The target is a bacterial isochorismatase-like domain-containing protein.

Target sequence: MKKALIVIDVQNDYFEGGKYPLHKPQEALHQINRLEAYFKKIQQPIIYVQHINLMKGASFFEVNTSGVELHHDLNIGSKAIIIEKQYPNSFFKTNLLEILKNHAIEALVITGMMTHMCIDSTTRAAKEHGFNNLLIHDATATRDLVSADGKKVLATDVQTAYLWALMNFSQILSTNEFLENE

Starting nanobody, numbered sequentially along the chain: DVQLVESGGGLVQAGGSLRLSCAASGFTFSDYTMYWGRQAPGKGREWVSGISYTGYTKAYASSVKGRFTISRDNAKNTLYLQMNNLKPEDTALYYCVKSPYPEDGIYRDVDELGYWGQGTQVTVSS

Here is the predicted structure of the unmutated complex.
Amino acid sequence: MKKALIVIDVQNDYFEGGKYPLHKPQEALHQINRLEAYFKKIQQPIIYVQHINLMKGASFFEVNTSGVELHHDLNIGSKAIIIEKQYPNSFFKTNLLEILKNHAIEALVITGMMTHMCIDSTTRAAKEHGFNNLLIHDATATRDLVSADGKKVLATDVQTAYLWALMNFSQILSTNEFLENE
Amino acid sequence: DVQLVESGGGLVQAGGSLRLSCAASGFTFSDYTMYWGRQAPGKGREWVSGISYTGYTKAYASSVKGRFTISRDNAKNTLYLQMNNLKPEDTALYYCVKSPYPEDGIYRDVDELGYWGQGTQVTVSS
């Protein structure tokens, strides 16, 4: 089964010193680096999705800032493809589907940020397009959320809830489980 | 007919600067990802930089990041490469490259970039 690694929104604003730091984003990045090495070894596509907020003064990922750039510790190689998006769903108003079809991709290895937003929407859309999804849960990250009435939902609880729901749209694996089964 | 006409090359001393231009015609420039590639004497083609069709996303080879800046002016159908702090190893024929499909991503593999222009020579002396 021909696979592509999809690295969603791993950008400087989600990390320490950025405008929207996540819960333990570096741990997810470390797993992504392992997956990058594997996909480079098997010479399969790695697609980086860069979210760009076009509104001047945007709270994060503002166009033409250092915060919007793909994280400097990503190992972007010669087989990489970089696409931009303005919506959570990586397929919406992008050429992602055409790229995947042109490379005869059958399975998506899904990583990146945030678990409850861009990962969620992209995973569901990929299932609708007929792809076999492998969501690598320890290569994703999210943040604490606050409800309308002020109650805090911890990032770990957000992660657990969204991964549970996404089992209906994707196989869920750790990085180790994925690499051991290859 | 797709035409890509590079200009701005020349002889420059190490540490100097040049600005390359590429005048594009025969297609809707604002629909296509564009690249700069180069070929040094006796070597294969090398990916240098890419810019998305919108201009919002830019990518650079590690050998030029921080020294080179890609830009585009969609109103003038022109691609640019600002090259600062030039080194002798930057000596090459520099090519403007048009992606094969509209609204495509930025590719980094020289074999997937698309249509290459004629090139403009950049020579950096020590």
């Amino acid at each position: 089964m021909k696979k592509a690694l999809i690295v969603i929104d791993v950008q400087n604003d989600y990390f320490e010193g950025g405008k929207y730091p996540l819960h333990k984003p570096q741990e997810a990045l470390h797993q992504i680096n392992r997956l990058e090495a594997y996909f480079k070894k098997i010479q399969q596509p790695i697609i980086y999705v860069q979210h760009i907020n076009l509104m001047k003064g945007a709270s994060f990922f503002e166009v033409n800032t250092s915060g919007v750039e793909l994280h400097h510790d990503l190992n972007i190689g010669s087989k990489a493809i970089i696409i931009e998006k303005q919506y959570p769903n990586s397929f919406f108003k992008t050429n992602l589907l055409e790229i995947l079809k042109n490379h005869a991709i059958e399975a998506l290895v899904i990583t990146g940020m945030m678990t409850h937003m861009c990962i969620d929407s992209t995973t569901r859309a990929a299932k609708e397009h007929g792809f076999n999804n492998l969501l690598i849960h320890d290569a994703t990250a999210t943040r604490d959320l606050v409800s309308a009435d002020g109650k805090k939902v911890l990032a770990t609880d957000v992660q657990t809830a969204y991964l549970w729901a996404l089992m209906n749209f994707s196989q869920i694996l750790s990085t180790n489980e994925f690499l051991e089964n290859e | 007919d797709v035409q890509l006409v590079e200009s701005g090359g020349g002889l420059v001393q190490a540490g100097g600067s040049l600005r390359l231009s590429c005048a594009a015609s025969g297609f809707t420039f604002s629909d296509y990802t564009m690249y700069w590639g180069r070929q040094a004497p006796g070597k294969g083609r090398e990916w240098v930089s890419g810019i998305s069709y919108t201009g919002y996303t830019k990518a650079y080879a590690s050998s030029v990041k921080g020294r080179f800046t890609i830009s585009r002016d969609n109103a003038k159908n022109t691609l640019y490469l600002q090259m600062n702090n030039l080194k002798p190893e930057d000596t090459a024929l520099y090519y403007c490259v048009k992606s094969p499909y509209p609204e495509d991503g930025i590719y980094r593999d020289v074999d997937e970039l698309g249509y290459w222009g004629q090139g403009t020579q950049v020579t950096v002396s020590s």

Every structure and binding effect described here was predicted by computation, and none was measured.

## Variant 1: G105I

G105, in the nanobody's CDR3, lay in light contact with the target's strand residues I81, I82 and I83 and with I99 on a helix. G105I put a branched hydrophobic side chain there. Predicted affinity was severely compromised, and the starting design stayed as the parent.

The variant could not be placed on the target with confidence. Hydrophobic neighbours can look like an invitation to add bulk, but the loop probably runs too close to the target here to leave room, or needs a backbone shape that glycine adopts most easily.

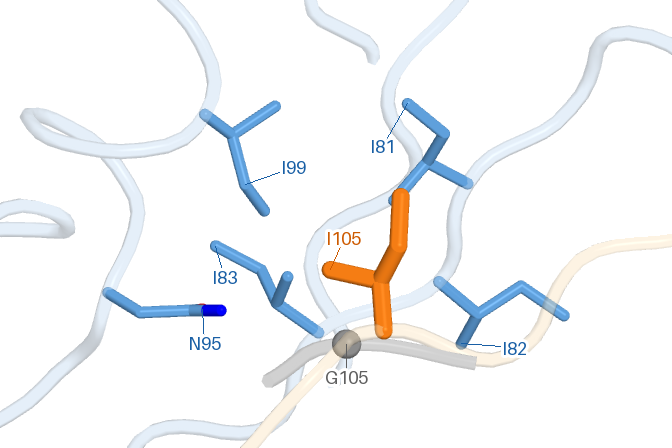
G105I laid onto the parent's pose near target I81, I82, I83, N95 and I99, with the old side chain gray, the new one orange and the target's residues blue. In every panel, a dashed line is a polar contact in that particular model; a bond that most other predictions lack is treated as absent in the text.

## Variant 2: Y101D

Y101, also in CDR3, had no persistent contact with the target. With Y101D, affinity was predicted to increase, and this variant became the parent.

D101 made no persistent contact either, so the contacts do not explain the gain. Trading a large aromatic for a small acid may have changed the loop's preferred shape or its charge balance.

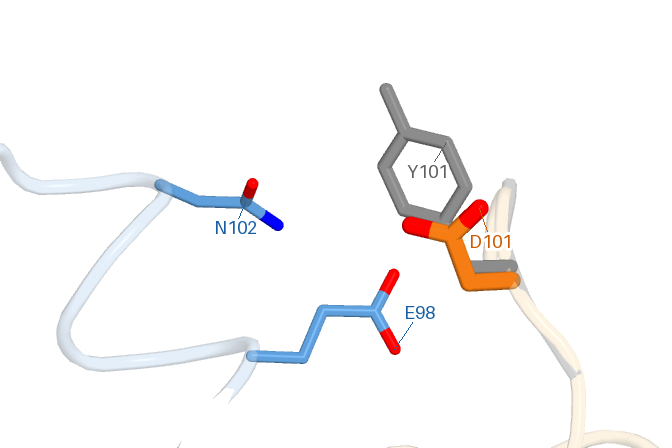
Y101D, shown with target E98 and N102.

## Variant 3: Y56F and Y107S

Y56, in CDR2, rested against the target's loop residues I52, L54 and V63, while Y107, in CDR3, lay against target I81 and H103. Y56F removed only a hydroxyl, and Y107S removed a whole ring. Together they were a predicted loss for binding, and neither was kept.

F56 still met target L54 and V63, with E84 in place of I52. S107 lost the tyrosine's partners and only grazed target A80. That lost packing is the likelier cause, though the paired edits cannot be separated.

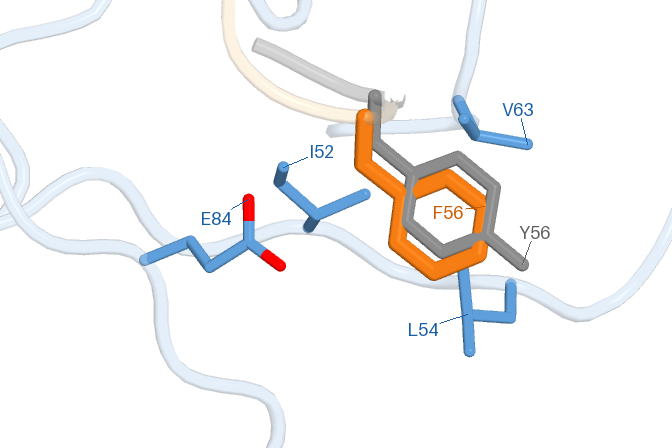
Y56F, shown with target I52, L54, V63 and E84.

## Variant 4: D101H and G105L

The binder's D101 had no lasting target contact, and its G105 brushed target I82, I83 and I99. The variant carrying D101H and G105L was predicted to bind far more weakly than the parent, which was retained.

No reliable complex emerged. Leucine branches further from the backbone than isoleucine, but it is just as bulky, so crowding at 105 would fit both this result and G105I. Giving up D101 may have contributed as well.

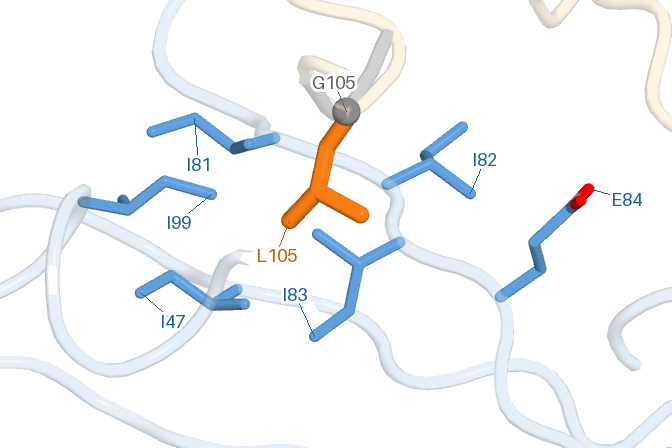
G105L laid onto the parent's pose, with target I47, I81, I82, I83, E84 and I99.

## Variant 5: R108H

R108, in CDR3, leaned on target S78 and A80, and its backbone was hydrogen bonded to the backbone of A80. Predicted affinity improved with R108H, which joined Y101D in the new parent.

H108 kept those interactions, extended its packing to target I76 and I82, and added a side-chain hydrogen bond to the A80 backbone. This part of the target, where a loop runs into a strand, offers both hydrophobic side chains and exposed backbone. A compact ring with polar nitrogens can serve both, probably at a lower cost in lost flexibility than arginine.

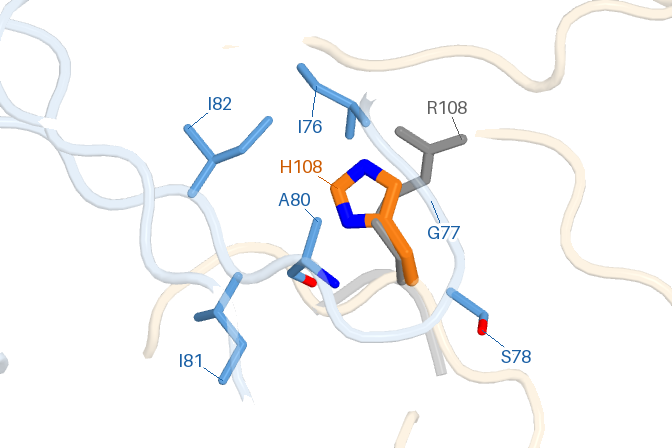
R108H, shown with target residues I76, G77, S78, A80, I81 and I82.

## Variant 6: I106V and H108R

The binder's I106 formed a backbone-to-backbone hydrogen bond with target I82, and H108 sat against target I76, S78, A80 and I82, hydrogen bonding to A80. With I106V and the reversion H108R, affinity was expected to fall sharply. The parent was unchanged.

The model found no dependable binding mode. Arginine at 108 had been compatible with a defined complex earlier, and this variant differed from variant 2 only by I106V, which casts suspicion on the valine. Valine can make the same backbone bond, so the contacts leave the cause open. The extra carbon of isoleucine may help support the loop.

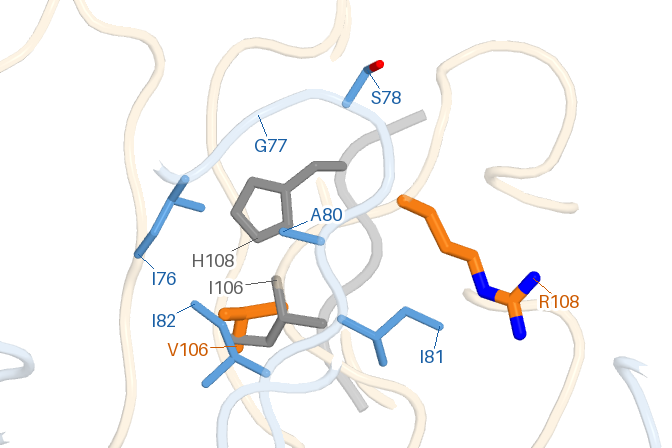
H108R and I106V laid onto the parent's pose, with target I76, G77, S78, A80, I81 and I82.

## Variant 7: Y56V

In the parent, the binder's Y56 covered target I52, L54, V63 and E84. Y56V, made alone, was a large predicted loss for binding and was dropped.

V56 reached I52 and E84 but no longer L54 or V63. The binder's T54 also lost its packing against target E84. New contacts, from binder T57 to target E84 and a hydrogen bond from binder E112 to target H103, did not compensate. Being hydrophobic was apparently not enough at 56, where the side chain seems to need the reach to span the patch.

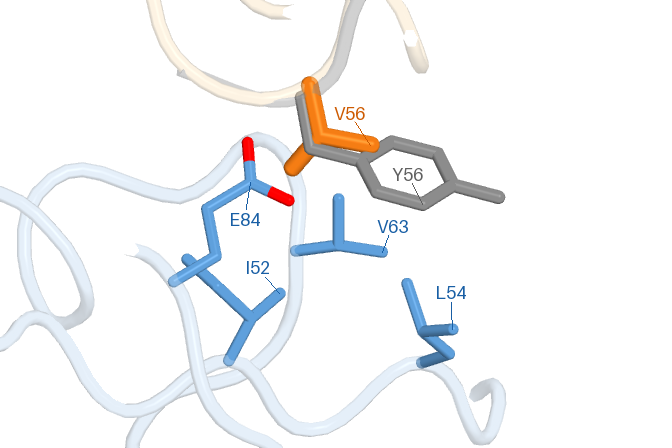
Y56V, shown with target I52, L54, V63 and E84.

## Variant 8: Y56R and D109E

Y56 again started on target I52, L54, V63 and E84. D109, in CDR3, made a salt bridge with target K79 and a backbone-to-backbone hydrogen bond with target S78. Modelled binding of the variant with Y56R and D109E was much weaker than the parent's, and both edits were discarded.

R56 kept the tyrosine's partners and added a salt bridge to target E84, and binder T57 gained a hydrogen bond to target Q50. However, binder S52 lost its hydrogen bond to E84 and T54 lost its packing there. E109 retained only a glancing contact with S78, with both of the aspartate's bonds gone. Arginine may have disturbed the arrangement around E84, and glutamate may be too long for its site despite having the same charge. Either edit could account for the loss.

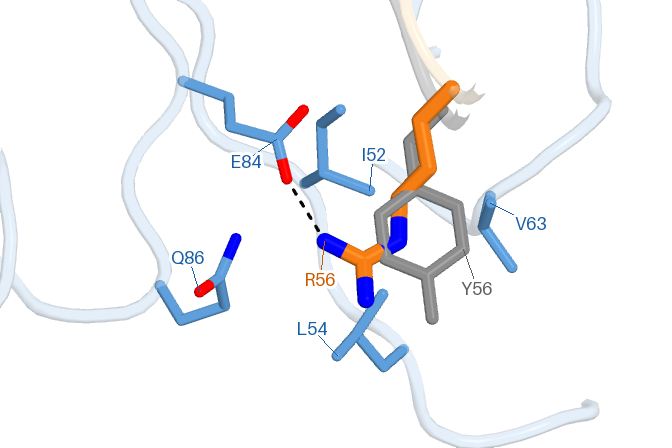
Y56R, shown with target I52, L54, V63, E84 and Q86.

## Variant 9: Y107L and H108T

The binder's Y107 bridged target I81 and H103, and its neighbour H108 touched target I76, S78, A80 and I82 while hydrogen bonding to A80. Y107L with H108T left predicted affinity badly compromised, so the parent stood.

L107 held on to I81 but lost H103. T108 hydrogen bonded to the target backbone at G77, S78 and A80, yet no longer reached I76 or I82. The added hydrogen bonds evidently did not offset what was given up, probably the surface buried by the rings, though neither edit can be blamed alone.

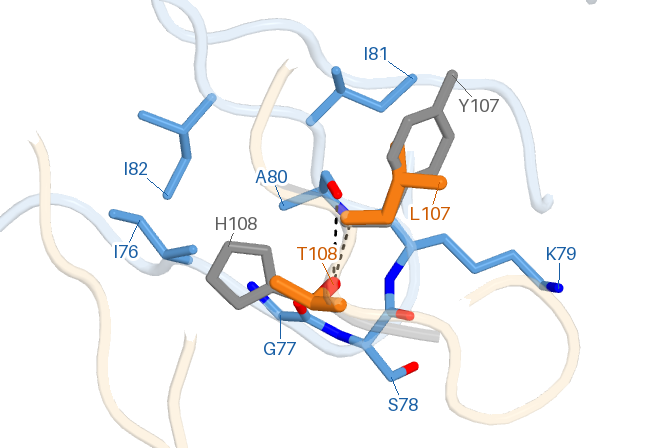
H108T and Y107L, shown with the target stretch from I76 to I82.

## Variant 10: G105I and Y107I

The binder's G105 skimmed target I81, I82, I83 and I99, and Y107 lay against target I81 and H103. With G105I and Y107I together, affinity was predicted to decrease steeply. Neither edit went forward.

There was no trustworthy complex to inspect. G105I had already had this effect by itself, so the result says little about isoleucine at 107 beyond its failure to rescue the variant.

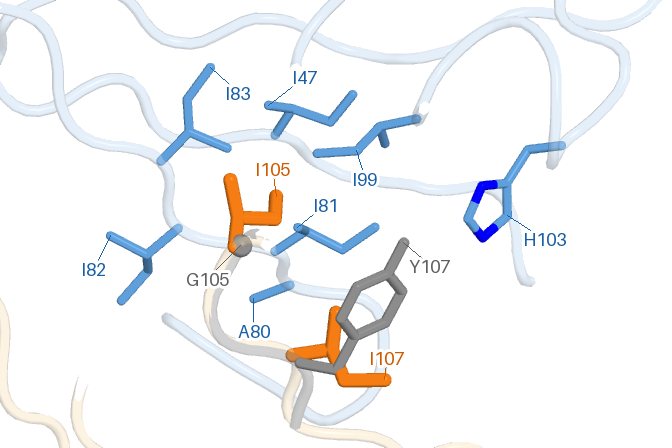
G105I and Y107I laid onto the parent's pose, with target I47, A80, I81, I82, I83, I99 and H103.

## Variant 11: Y107G

Y107G removed the binder side chain that spanned I81 on the target's strand and H103 on its helix. It was a major loss for predicted binding and was not kept.

G107 made only a faint contact with target A80, much as serine had. As a single edit, this gave direct evidence that the tyrosine matters. Its ring probably supplies important packing between strand and helix, and glycine may also have loosened the stretch of CDR3 that pairs with the target's backbone.

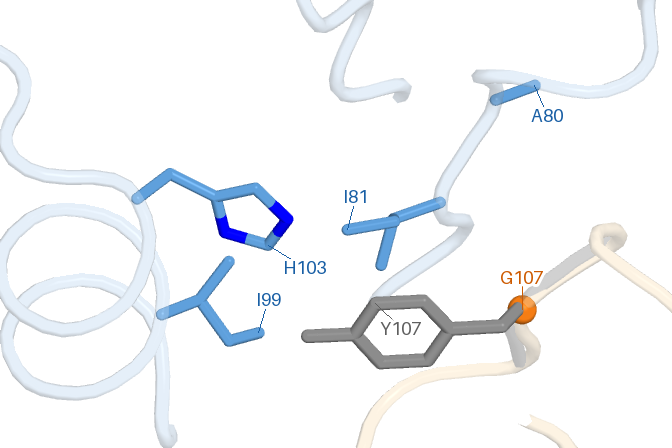
Y107G, shown with target A80, I81, I99 and H103.

## Variant 12: T54N and T57W

The CDR2 residues T54 and T57 both hydrogen bonded to target E84, and T54 also nestled against it. The variant with T54N and T57W had far weaker computed binding than the parent, which stayed in place.

Its position on the target was too uncertain to read contacts from. Both edits removed hydroxyls well suited to a carboxylate. Asparagine can still donate a hydrogen bond, whereas tryptophan adds considerable bulk and may not fit, but their separate effects are unknown.

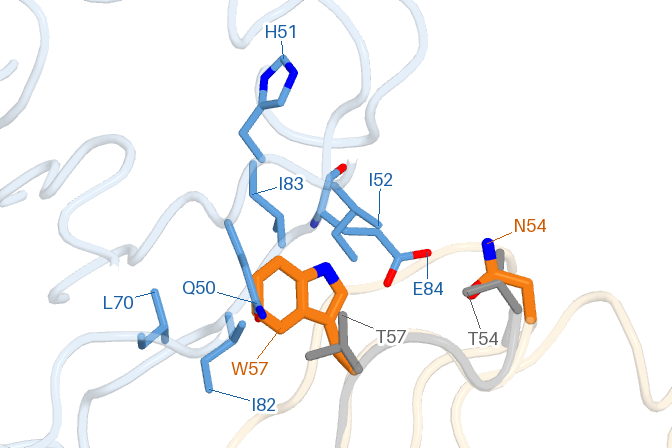
T57W and T54N laid onto the parent's pose, with target Q50, H51, I52, L70, I82, I83 and E84.

## Variant 13: P100N and E103K

In CDR3, P100 had no stable target contact and E103 only just reached N95 on a target helix. Predicted affinity improved with P100N and E103K, and both were carried into the new parent.

N100 stayed clear of the target. K103 hydrogen bonded to target N95 through its backbone, and binder E112 gained a hydrogen bond to target H103. Neither bond used a new side chain, and the starting design's E103 had made the same backbone bond. The benefit may therefore have been indirect, with the loss of proline or the charge reversal helping the loop settle. Neither edit can take the credit alone.

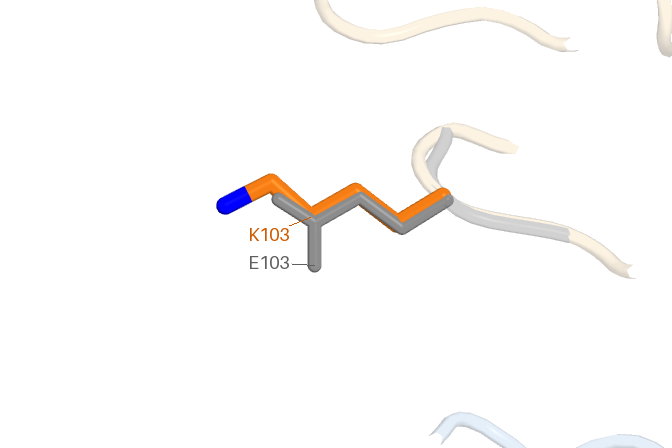
E103K, with no target residue close enough to be drawn.

## Variant 14: S52N

S52, in CDR2, hydrogen bonded to target E84. With S52N, affinity was expected to stay about where it was, and the parent kept its serine.

N52 also hydrogen bonded to E84. An amide can donate to a carboxylate as a hydroxyl can, which probably explains why the exchange was tolerated.

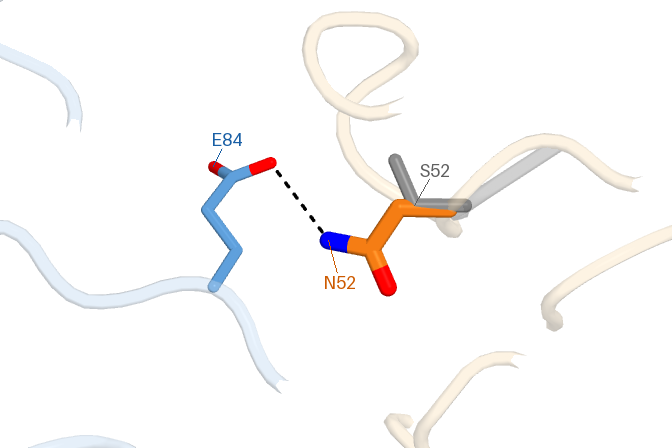
S52N, shown with target E84.

## Variant 15: Y56E and G105S

The binder's Y56 rested on target L54, V63 and E84, while G105 lightly touched target I81, I82, I83, N95 and I99. Y56E with G105S amounted to a heavy predicted loss for binding, and the parent was kept.

No convincing complex was obtained. Glutamate at 56 would put a negative charge on a hydrophobic patch and beside target E84, while even serine might crowd position 105. Both explanations are plausible, so this did not establish whether a small side chain is tolerated at 105.

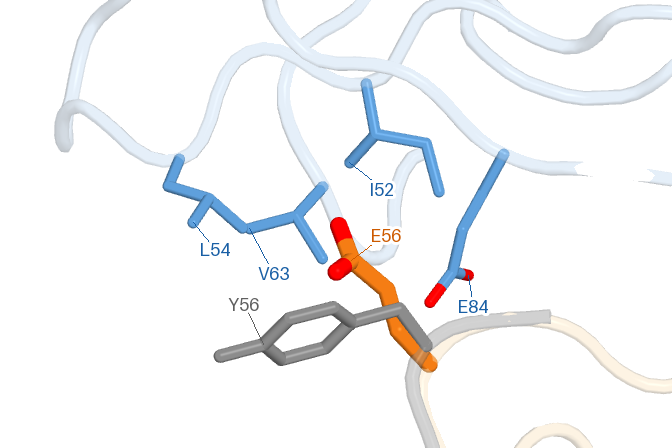
Y56E laid onto the parent's pose, with target I52, L54, V63 and E84.

## The resulting design

The best design was variant 13, carrying P100N, Y101D, E103K and R108H. It was predicted to bind far better than the starting nanobody, with a confidently modelled interface.

Final sequence: DVQLVESGGGLVQAGGSLRLSCAASGFTFSDYTMYWGRQAPGKGREWVSGISYTGYTKAYASSVKGRFTISRDNAKNTLYLQMNNLKPEDTALYYCVKSNDPKDGIYHDVDELGYWGQGTQVTVSS

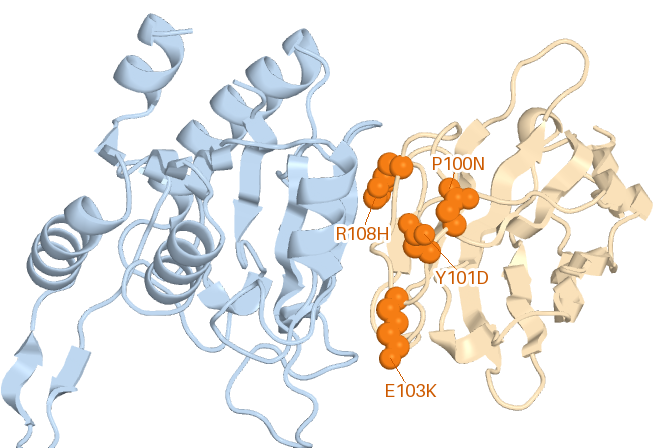
The whole final complex, with the target pale blue, the binder pale orange and the side chains that differ from the start as orange spheres.

The predictions favor a binder whose CDR3 runs along the target's S78 to I82 stretch, making backbone hydrogen bonds from positions 106, 108 and 109. They favor glycine at 105, isoleucine at 106, tyrosine at 107 to bridge target I81 and H103, and histidine at 108 to combine packing with a bond to the target's A80 backbone. Aspartate at 109 supplies the salt bridge to target K79. Around this core, binder K103 and D104 hydrogen bond to target N95, and binder E112 to target H103.

In CDR2, the predictions favor small hydrogen bond donors around target E84: serine or asparagine at 52 and threonines at 54 and 57. Position 56 appears to need a large side chain that reaches target L54 and V63, and no variant replacing its tyrosine matched the parent.

The changes to avoid are bulk at 105 and shrinking 56 or 107. Trading established contacts for a new salt bridge or extra hydrogen bonds also fared poorly, though only in paired edits. Binder positions 100, 101 and 103, whose side chains did little at the interface, were the most promising places to vary further.